The nanobody covered a patch of the ribonuclease VapC made mostly of loops, where a short stretch of exposed backbone and nonpolar side chains lay beside a cluster of acidic residues. All structures and binding effects described here were computed rather than measured, and may be mistaken.

Target sequence: MRTPRRARTDGAEQALLDTSVVIDLAEIDRSLVPEGSAISAITLAELAIGPHAAVNAAERSRRQDTLQRAESAFVALPVDVAVARAYARLYVALPQPAPKPRGRRGFDLLIAATALAADLPLYTRNPRDFAGFEGLIEIVTV

Starting nanobody sequence: QVQLQESGGGLVQPGGSLRLSCAASGTDFSLYIFGWYRQAPGKERELVASIRASGRTKYAESVEGRFTISRDNVKNTLYLQMNSLKPEDTAMYYCRDYKHKSWGQGTQVTVSS

Computed backbone of the complex, before any changes:
């Protein structure tokens, strides 16, 4: 009575990691994060600013290490036309009227749009930042 | 408003099969993630399977290889084919519309000899 086509064993489901997961990666149980996970180009941009915004040399060094580890461990997915279309789909899914996304909220929306366009679950430490998107993308808290 | 109506539950012997259906209305069914959850007496409601608009699926470890979730976007209906049923599969089964965070009334599945 087996259903051989559709049995999805813990196969290589990839994930999109938001910036919070990448920053805290050393503190997260690595069995919770799929191998071959990706990040958004927006996450890479956020990490790349980090060393330049540091207030002292120790902080700069730590942020540089985080950036280097992320670049070596993850593929960064581009913000392309498909992501731009997904951005609009996520915006209209919020209770209307919704404020135009700005600053960090705009970045979070682009990260979520990257997950939607790539058909990937979004892994985050802060699921409240993505409230309202649960019907369109799978949100996984780690 | 969103209405989710489950059917297809019943009493079945171990090793048997059932097919659950969930008819959805008042929602843009083809756009959203839908899932099956279950709740056994004295336990918390738990995910059984989910299916994204793309058709990509996810299963609880306890049911993988035995259950199959599917969707019919023409009929706005979610399905759960349950094979090789075990007594521990006994529960009330619920359909969930993830966008509206809505539940159906549930359909009882009882697996006993």
């Amino acid at each position: 009575m087996r259903t051989p086509r559709r049995a999805r064993t813990d196969g290589a489901e990839q994930a999109l990691l938001d910036t919070s997961v990448v920053i805290d990666l050393a503190e997260i149980d690595r069995s919770l994060v799929p191998e071959g996970s990706a990040i958004s180009a927006i996450t890479l941009a956020e990490l790349a600013i980090g060393p330049h915004a540091a207030v002292n040399a120790a902080e700069r060094s730590r942020r540089q290490d985080t950036l280097q580890r992320a670049e070596s461990a993850f593929v960064a997915l581009p913000v392309d036309v498909a992501v731009a279309r997904a951005y609009a789909r996520l915006y209209v899914a919020l209770p209307q009227p919704a404020p135009k996304p700005r600053g960090r909220r705009g970045f979070d929306l682009l990260i979520a749009a990257t997950a939607l366009a790539a058909d990937l679950p979004l892994y985050t430490r802060n699921p409240r930042d993505f409230a309202g998107f649960e019907g369109l993308i799978e949100i996984v808290t780690v | 408003q969103v209405q989710l109506q489950e059917s297809g539950g019943g009493l079945v012997q171990p090793g048997g099969s059932l097919r659950l259906s969930c008819a959805a209305s008042g929602t843009d069914f083809s756009l959203y993630i839908f899932g099956w959850y279950r709740q056994a007496p004295g336990k918390e409601r738990e995910l059984v399977a989910s299916i994204r608009a793309s058709g990509r699926t996810k299963y609880a470890e306890s049911v993988e290889g035995r259950f199959t979730i599917s969707r019919d976007n023409v009929k706005n209906t979610l399905y759960l084919q349950m094979n090789s049923l075990k007594p521990e599969d006994t529960a009330m089964y619920y359909c969930r519309d993830y966008k509206h965070k809505s539940w159906g009334q549930g359909t009882q599945v009882t697996v006993s000899s």

Residues are numbered sequentially along each chain, not by an antibody scheme. At the start, the binder's Tyr32 and Ile33 (CDR1) rested against the target's Gly135 and Leu136, with Ile33 also reaching Ile137. In CDR2, Arg52, Arg56 and Lys58 formed salt bridges with the target's Glu13, Asp119 and Glu138, respectively, and Ser54 hydrogen-bonded to Asp119. Lys99 (CDR3) hydrogen-bonded to the backbone of the target's Ala93. A script chose the mutations and applied them to the best design so far, called the parent sequence.

## Variant 1: Y32D and T57N

Versus the parent sequence, Y32D with T57N was predicted to bind far worse, and the variant could not be placed reliably on the target. The binder's Tyr32 had covered the target's Gly135 and Leu136, whereas Thr57 in CDR2 had no persistent contact. A small, charged aspartate is a poor partner for leucine, although the two mutations were not separated.

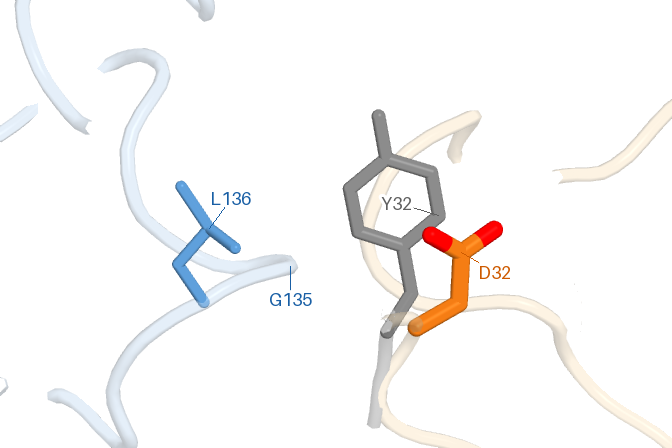
Y32D superposed on the parent's pose near the target's Gly135 and Leu136, with the old side chain gray, the new one orange and target residues blue. These views use one predicted model apiece and draw its polar contacts as dashes; the discussion ignores those that don't recur across predictions.

## Variant 2: R56K

In this binder, R56K boosted predicted binding, and it entered the parent sequence. Lys56 kept arginine's salt bridge and backbone hydrogen bond with the target's Asp119 and added a salt bridge to Glu13 as the pose shifted. The compact ammonium group may have fitted between these carboxylates better than a broad guanidinium group.

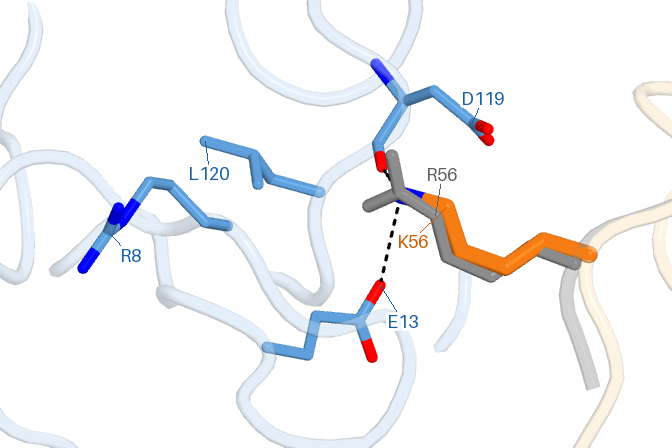
R56K with the target's Arg8, Glu13, Asp119 and Leu120.

## Variant 3: R52F and K56N

Bearing R52F and K56N, the binder was expected to bind much less strongly, and its position became uncertain. Both original residues had paired with the target's Glu13 and Asp119, and Arg52 by now also reached Glu138. Two neutral replacements probably left this acidic cluster without enough countercharge.

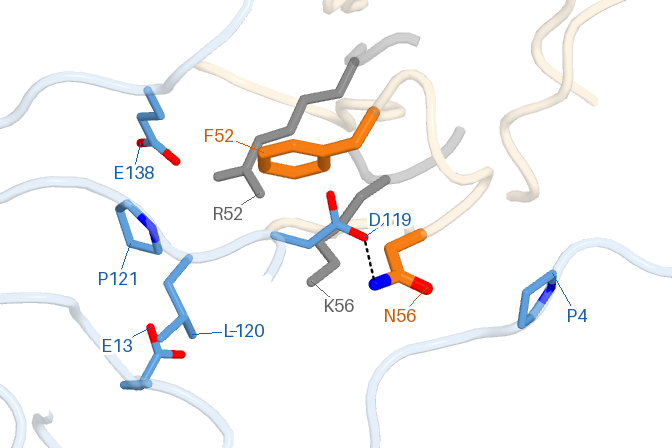
R52F and K56N with the target's Glu13, Asp119, Pro121 and Glu138.

## Variant 4: Y32F and I33N

Relative to the parent sequence, Y32F with I33N bound far worse in the prediction, with no dependable placement. The binder's Ile33 had lain across target residues Gly135 to Ile137 and made a main-chain hydrogen bond with Gly135. Y32F removed only a hydroxyl from the ring beside the target's Leu136, so polar Asn33 was the likelier, though unproven, cause.

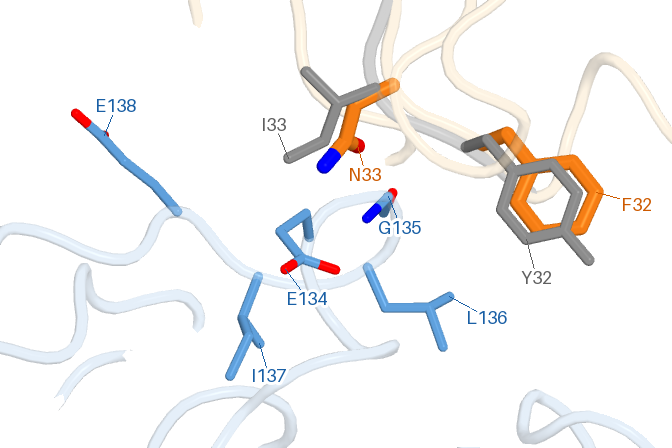
I33N and Y32F superposed on the parent's pose beside target residues Glu134 to Glu138.

## Variant 5: K58R and Y98F

Together, K58R and Y98F improved predicted binding, and both were carried forward. Arg58 retained the salt bridge to the target's Glu138 and also lay against that residue, which gained a contact with the binder's Ile33 and a hydrogen bond from Ser50. Phe98 in CDR3, like the tyrosine, only grazed the target's Glu134 and Gly135. Closer enclosure of Glu138 may explain the gain, but neither mutation was tried alone.

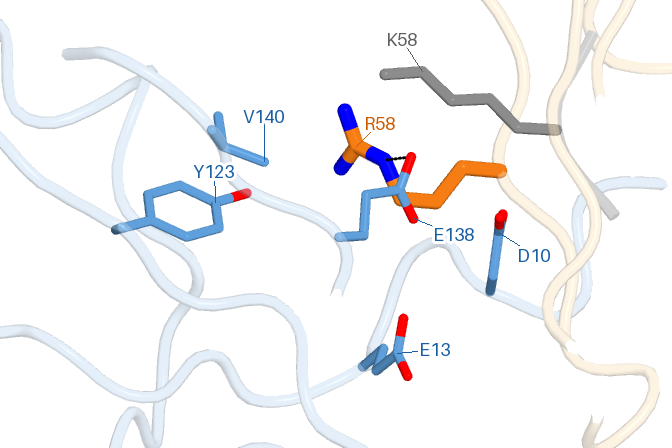
K58R with the target's Asp10, Glu13, Glu138 and Val140.

## Variant 6: I33R and Y59Q

With I33R and Y59Q, the binder was modelled as binding much less strongly and lacked a credible pose. The binder's Tyr59 in CDR2 had no lasting contact to lose, but Ile33 had spanned target residues Gly135 to Glu138. Despite the nearby acids, a long, charged arginine probably could not reproduce that close nonpolar fit.

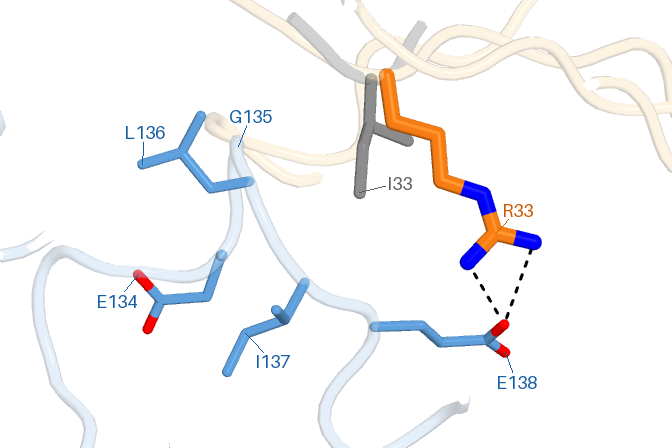
I33R beside target residues Glu134 to Glu138.

## Variant 7: R58Y

Versus the parent sequence, R58Y was predicted to bind far worse, leaving the binder's orientation unresolved. Arg58 had both lain against the target's Glu138 and paired with its charge. Tyrosine offered bulk without charge, which suggested that bulk alone was insufficient here.

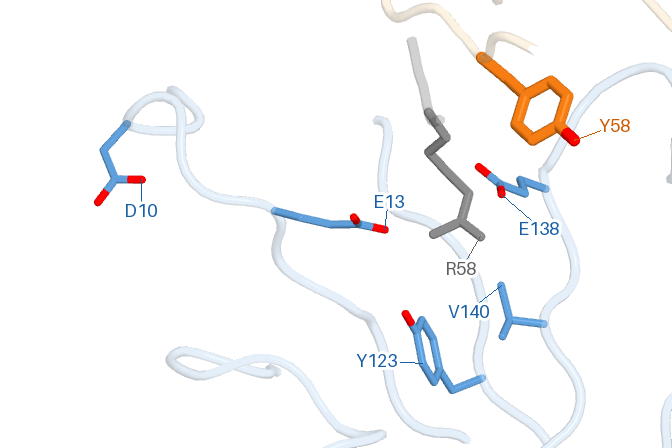
R58Y with the target's Asp10, Glu13, Glu138 and Val140.

## Variant 8: R52F

On its own, R52F sharply reduced predicted binding, and no reliable complex emerged. Arg52 had linked the target's Glu13, Asp119 and Glu138 and hydrogen-bonded to the Asp119 backbone, none of which a phenyl ring can do. This mutation could therefore account for the loss in variant 3, leaving the effect of K56N unknown.

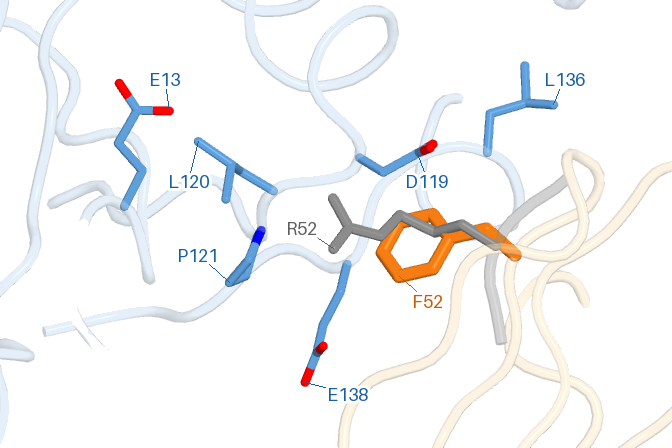
R52F with the target's Glu13, Asp119, Pro121 and Glu138.

## Variant 9: T57I and Y59A

Bearing T57I and Y59A, the binder had essentially unchanged predicted strength, and the parent sequence was kept. Neither original residue had engaged the target consistently; Ile57 merely brushed the target's Glu13, and Ala59 made no stable contact. This tolerance suggested that the losses in variants 1 and 6 came mainly from their CDR1 mutations.

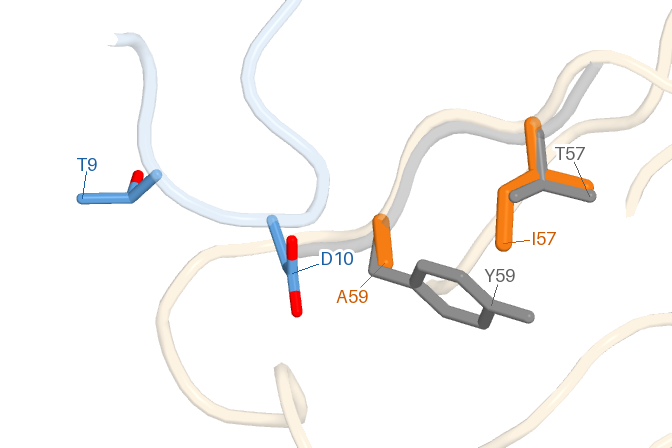
T57I and Y59A with the target's Thr9 and Asp10.

## Variant 10: I33T and R58E

Compared with the parent sequence, I33T with R58E was expected to bind far worse and could not be positioned with confidence. Threonine kept isoleucine's branching but offered less nonpolar surface to target residues Gly135 to Glu138. Glu58 replaced the binder's salt bridge to the target's Glu138 with a like charge. Either change could have been responsible.

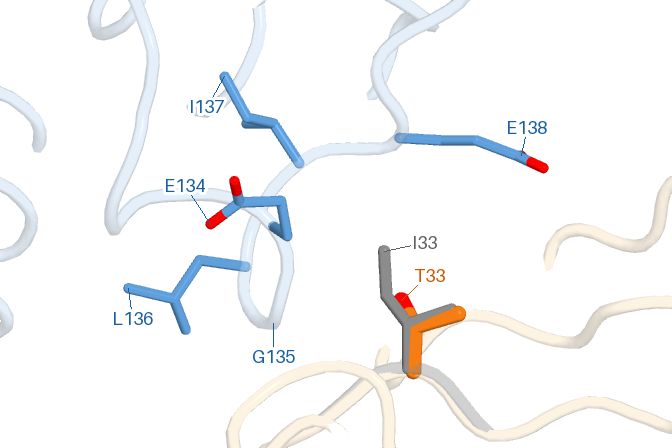
I33T superposed on the parent's pose beside target residues Glu134 to Glu138.

## Variant 11: Y32R and Y59R

In this binder, Y32R and Y59R greatly reduced predicted binding and left the pose ill defined. Tyr32 had rested on the target's nonpolar surface around Leu136, while Tyr59 had no regular partner. As with aspartate, a charged residue at position 32 may have suited that surface poorly, although Arg59 could also have contributed.

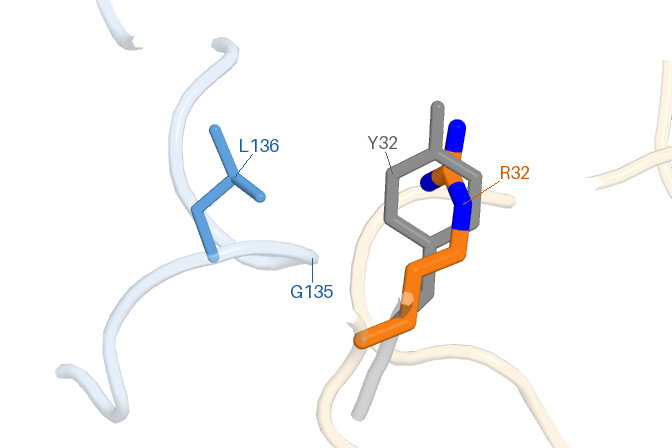
Y32R with the target's Gly135 and Leu136.

## Variant 12: Y59W and K99H

Carrying Y59W and K99H, the binder was predicted to bind more strongly, and this became the parent sequence. Unlike tyrosine, Trp59 lay along the target's Arg8, Thr9 and Asp10 and formed a main-chain hydrogen bond with Arg8. His99 exchanged lysine's hydrogen bond to the target's Ala93 for simple packing. The binder's Arg52, Arg58 and Trp103 also gained packing against the target's Glu138, Ala7 and Met1, respectively. The broad indole plausibly helped secure the target's N-terminal segment, but its share of the gain was not isolated.

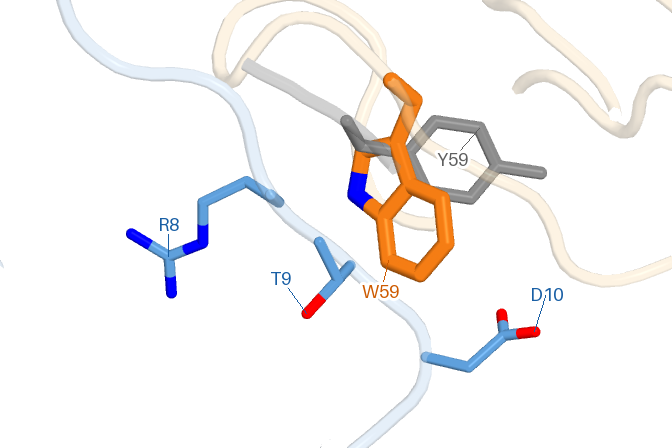
Y59W with the target's Arg8, Thr9 and Asp10.

## Variant 13: K101Y

Versus the parent sequence, K101Y bound worse in the prediction. Lys101 in CDR3 had only skimmed the target's Glu134, whereas Tyr101 lay against it and hydrogen-bonded to both Glu134 and the target's Gly132 backbone. These added contacts did not explain the decline; losing a positive charge near an acidic surface may have outweighed them.

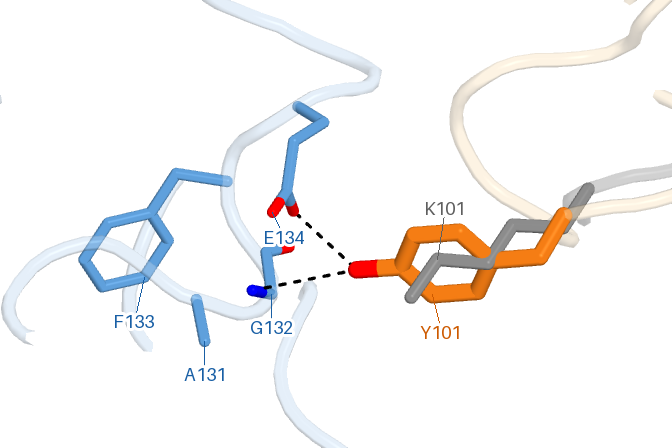
K101Y beside target residues Ala131 to Glu134.

## Variant 14: L31P and F98Q

In combination, L31P and F98Q strongly reduced predicted binding. Before and after mutation, binder position 31 had only marginal contact with the target's Gly135 and Leu136, as did position 98 with Glu134 and Gly135. The contacts thus gave no explanation, although proline may have distorted CDR1 or glutamine may have unsettled CDR3.

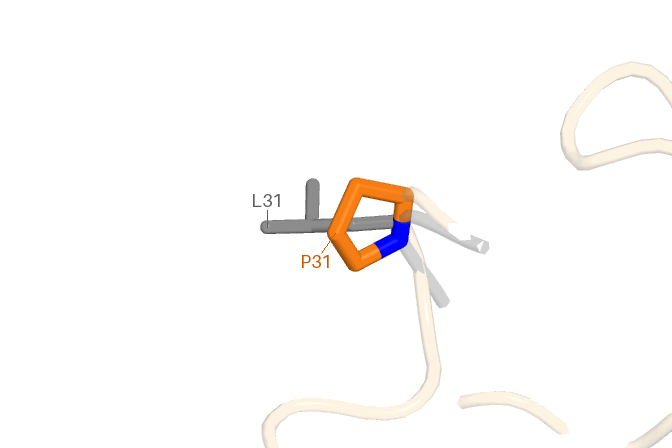
L31P, with no target residue close enough to be drawn.

## Variant 15: F98G

Bearing F98G, the binder was expected to bind less strongly. Glycine, like phenylalanine, scarcely met the target's Glu134 and Gly135, so no lost contact accounted for the result. An aromatic ring here may support the binder's own loop structure, which would also fit the loss seen with Gln98.

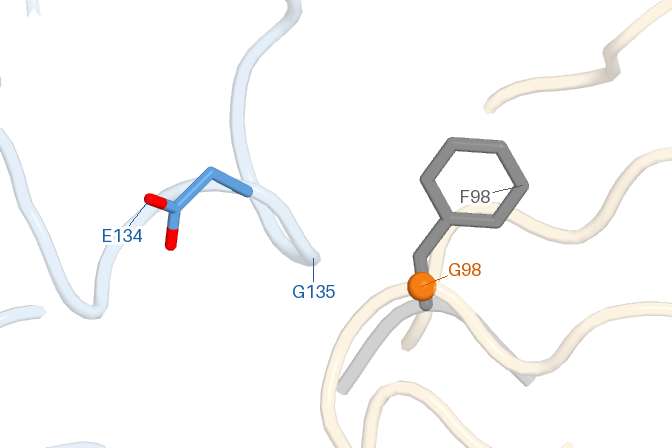
F98G with the target's Glu134 and Gly135.

## Variant 16: R52K and W59L

Against the parent sequence, R52K with W59L was predicted to bind worse. Of arginine's partners, Lys52 kept only a salt bridge to the target's Asp119, and Leu59 lost tryptophan's hold on Arg8 to Asp10. The pose shifted, with the binder's Arg58 gaining a salt bridge to Glu13 and Ile33 losing contact with Glu138. Lysine apparently could not match arginine's spread of interactions, but both mutations may have contributed.

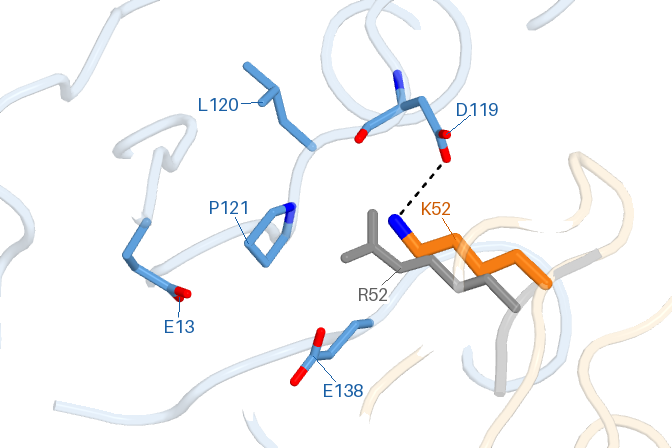
R52K with the target's Glu13, Asp119, Pro121 and Glu138.

## Variant 17: Y32W

In this binder, Y32W left predicted binding about the same and was not adopted. Trp32 kept the contact with the target's Leu136 and extended it to Gly135, while the binder's Ala60 gained contact with the target's Pro4. The site appeared to accept a larger aromatic ring without rewarding it.

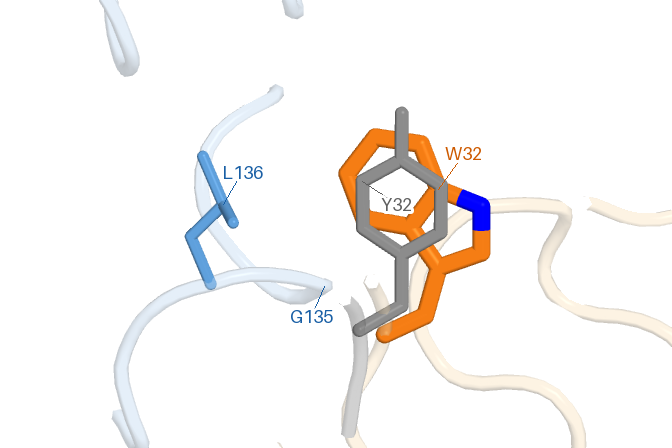
Y32W with the target's Gly135 and Leu136.

## Variant 18: S54R and R58L

With S54R and R58L, the binder was computed to bind much less strongly, and no trustworthy arrangement was found. Ser54 had hydrogen-bonded to the target's Asp119, and Arg58 now lay against Ala7 and Glu138, though without its earlier salt bridge. Arginine may have crowded the serine's site, and leucine lacked the reach and charge of Arg58; their effects could not be separated.

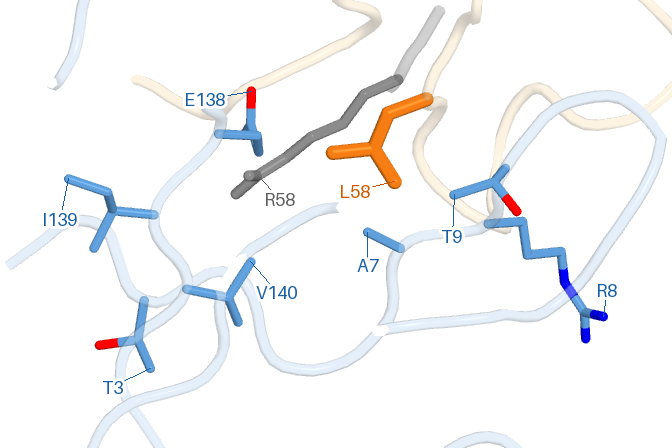
R58L with the target's Ala7, Arg8, Glu138 and Val140.

## Final design and requirements of the target

The best design was variant 12, which combined R56K, K58R, Y59W, Y98F and K99H. It was predicted to bind far better than the starting nanobody, with a confidently modelled interface.

Final nanobody sequence: QVQLQESGGGLVQPGGSLRLSCAASGTDFSLYIFGWYRQAPGKERELVASIRASGKTRWAESVEGRFTISRDNVKNTLYLQMNSLKPEDTAMYYCRDFHHKSWGQGTQVTVSS

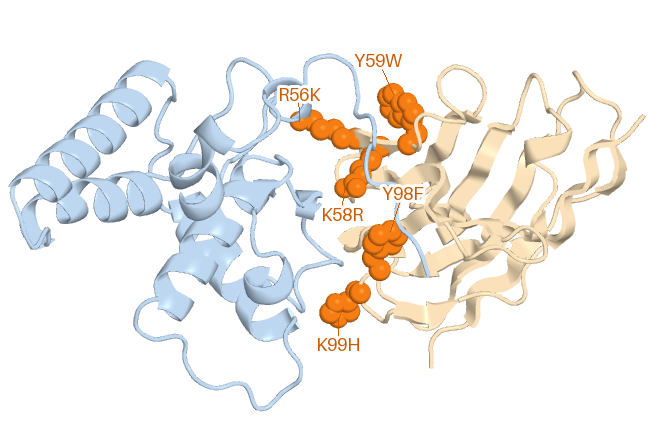
The final complex, with the target pale blue, the binder pale orange and side chains that differ from the start as orange spheres.

The predictions favored a basic CDR2 facing the target's Glu13, Asp119 and Glu138: arginine at binder position 52, lysine at 56 and arginine at 58, with a small hydrogen-bonding serine retained at 54. Against target residues Gly135 to Glu138, they favored nonpolar Ile33 and an aromatic residue at 32, where tyrosine and tryptophan served about equally.

Tryptophan at 59 accompanied engagement of the target's N-terminal segment. In the final model, that segment also met the binder's Tyr37, Arg45, Leu47, Arg96 and Trp103, and its Arg8 formed salt bridges with the binder's Glu61 and Glu64, although none of these binder positions was varied. In CDR3, His99 rested on the target's Ala93, and the predictions favored keeping Phe98 and Lys101 despite their slight contacts.

The changes to avoid, by these predictions, were loss of positive charge at 52 or 58, removal of the ring at 98 and, on the evidence of paired mutations only, charged residues at 32, polar or charged residues at 33 and proline at 31. Extra contacts alone did not ensure better predicted binding.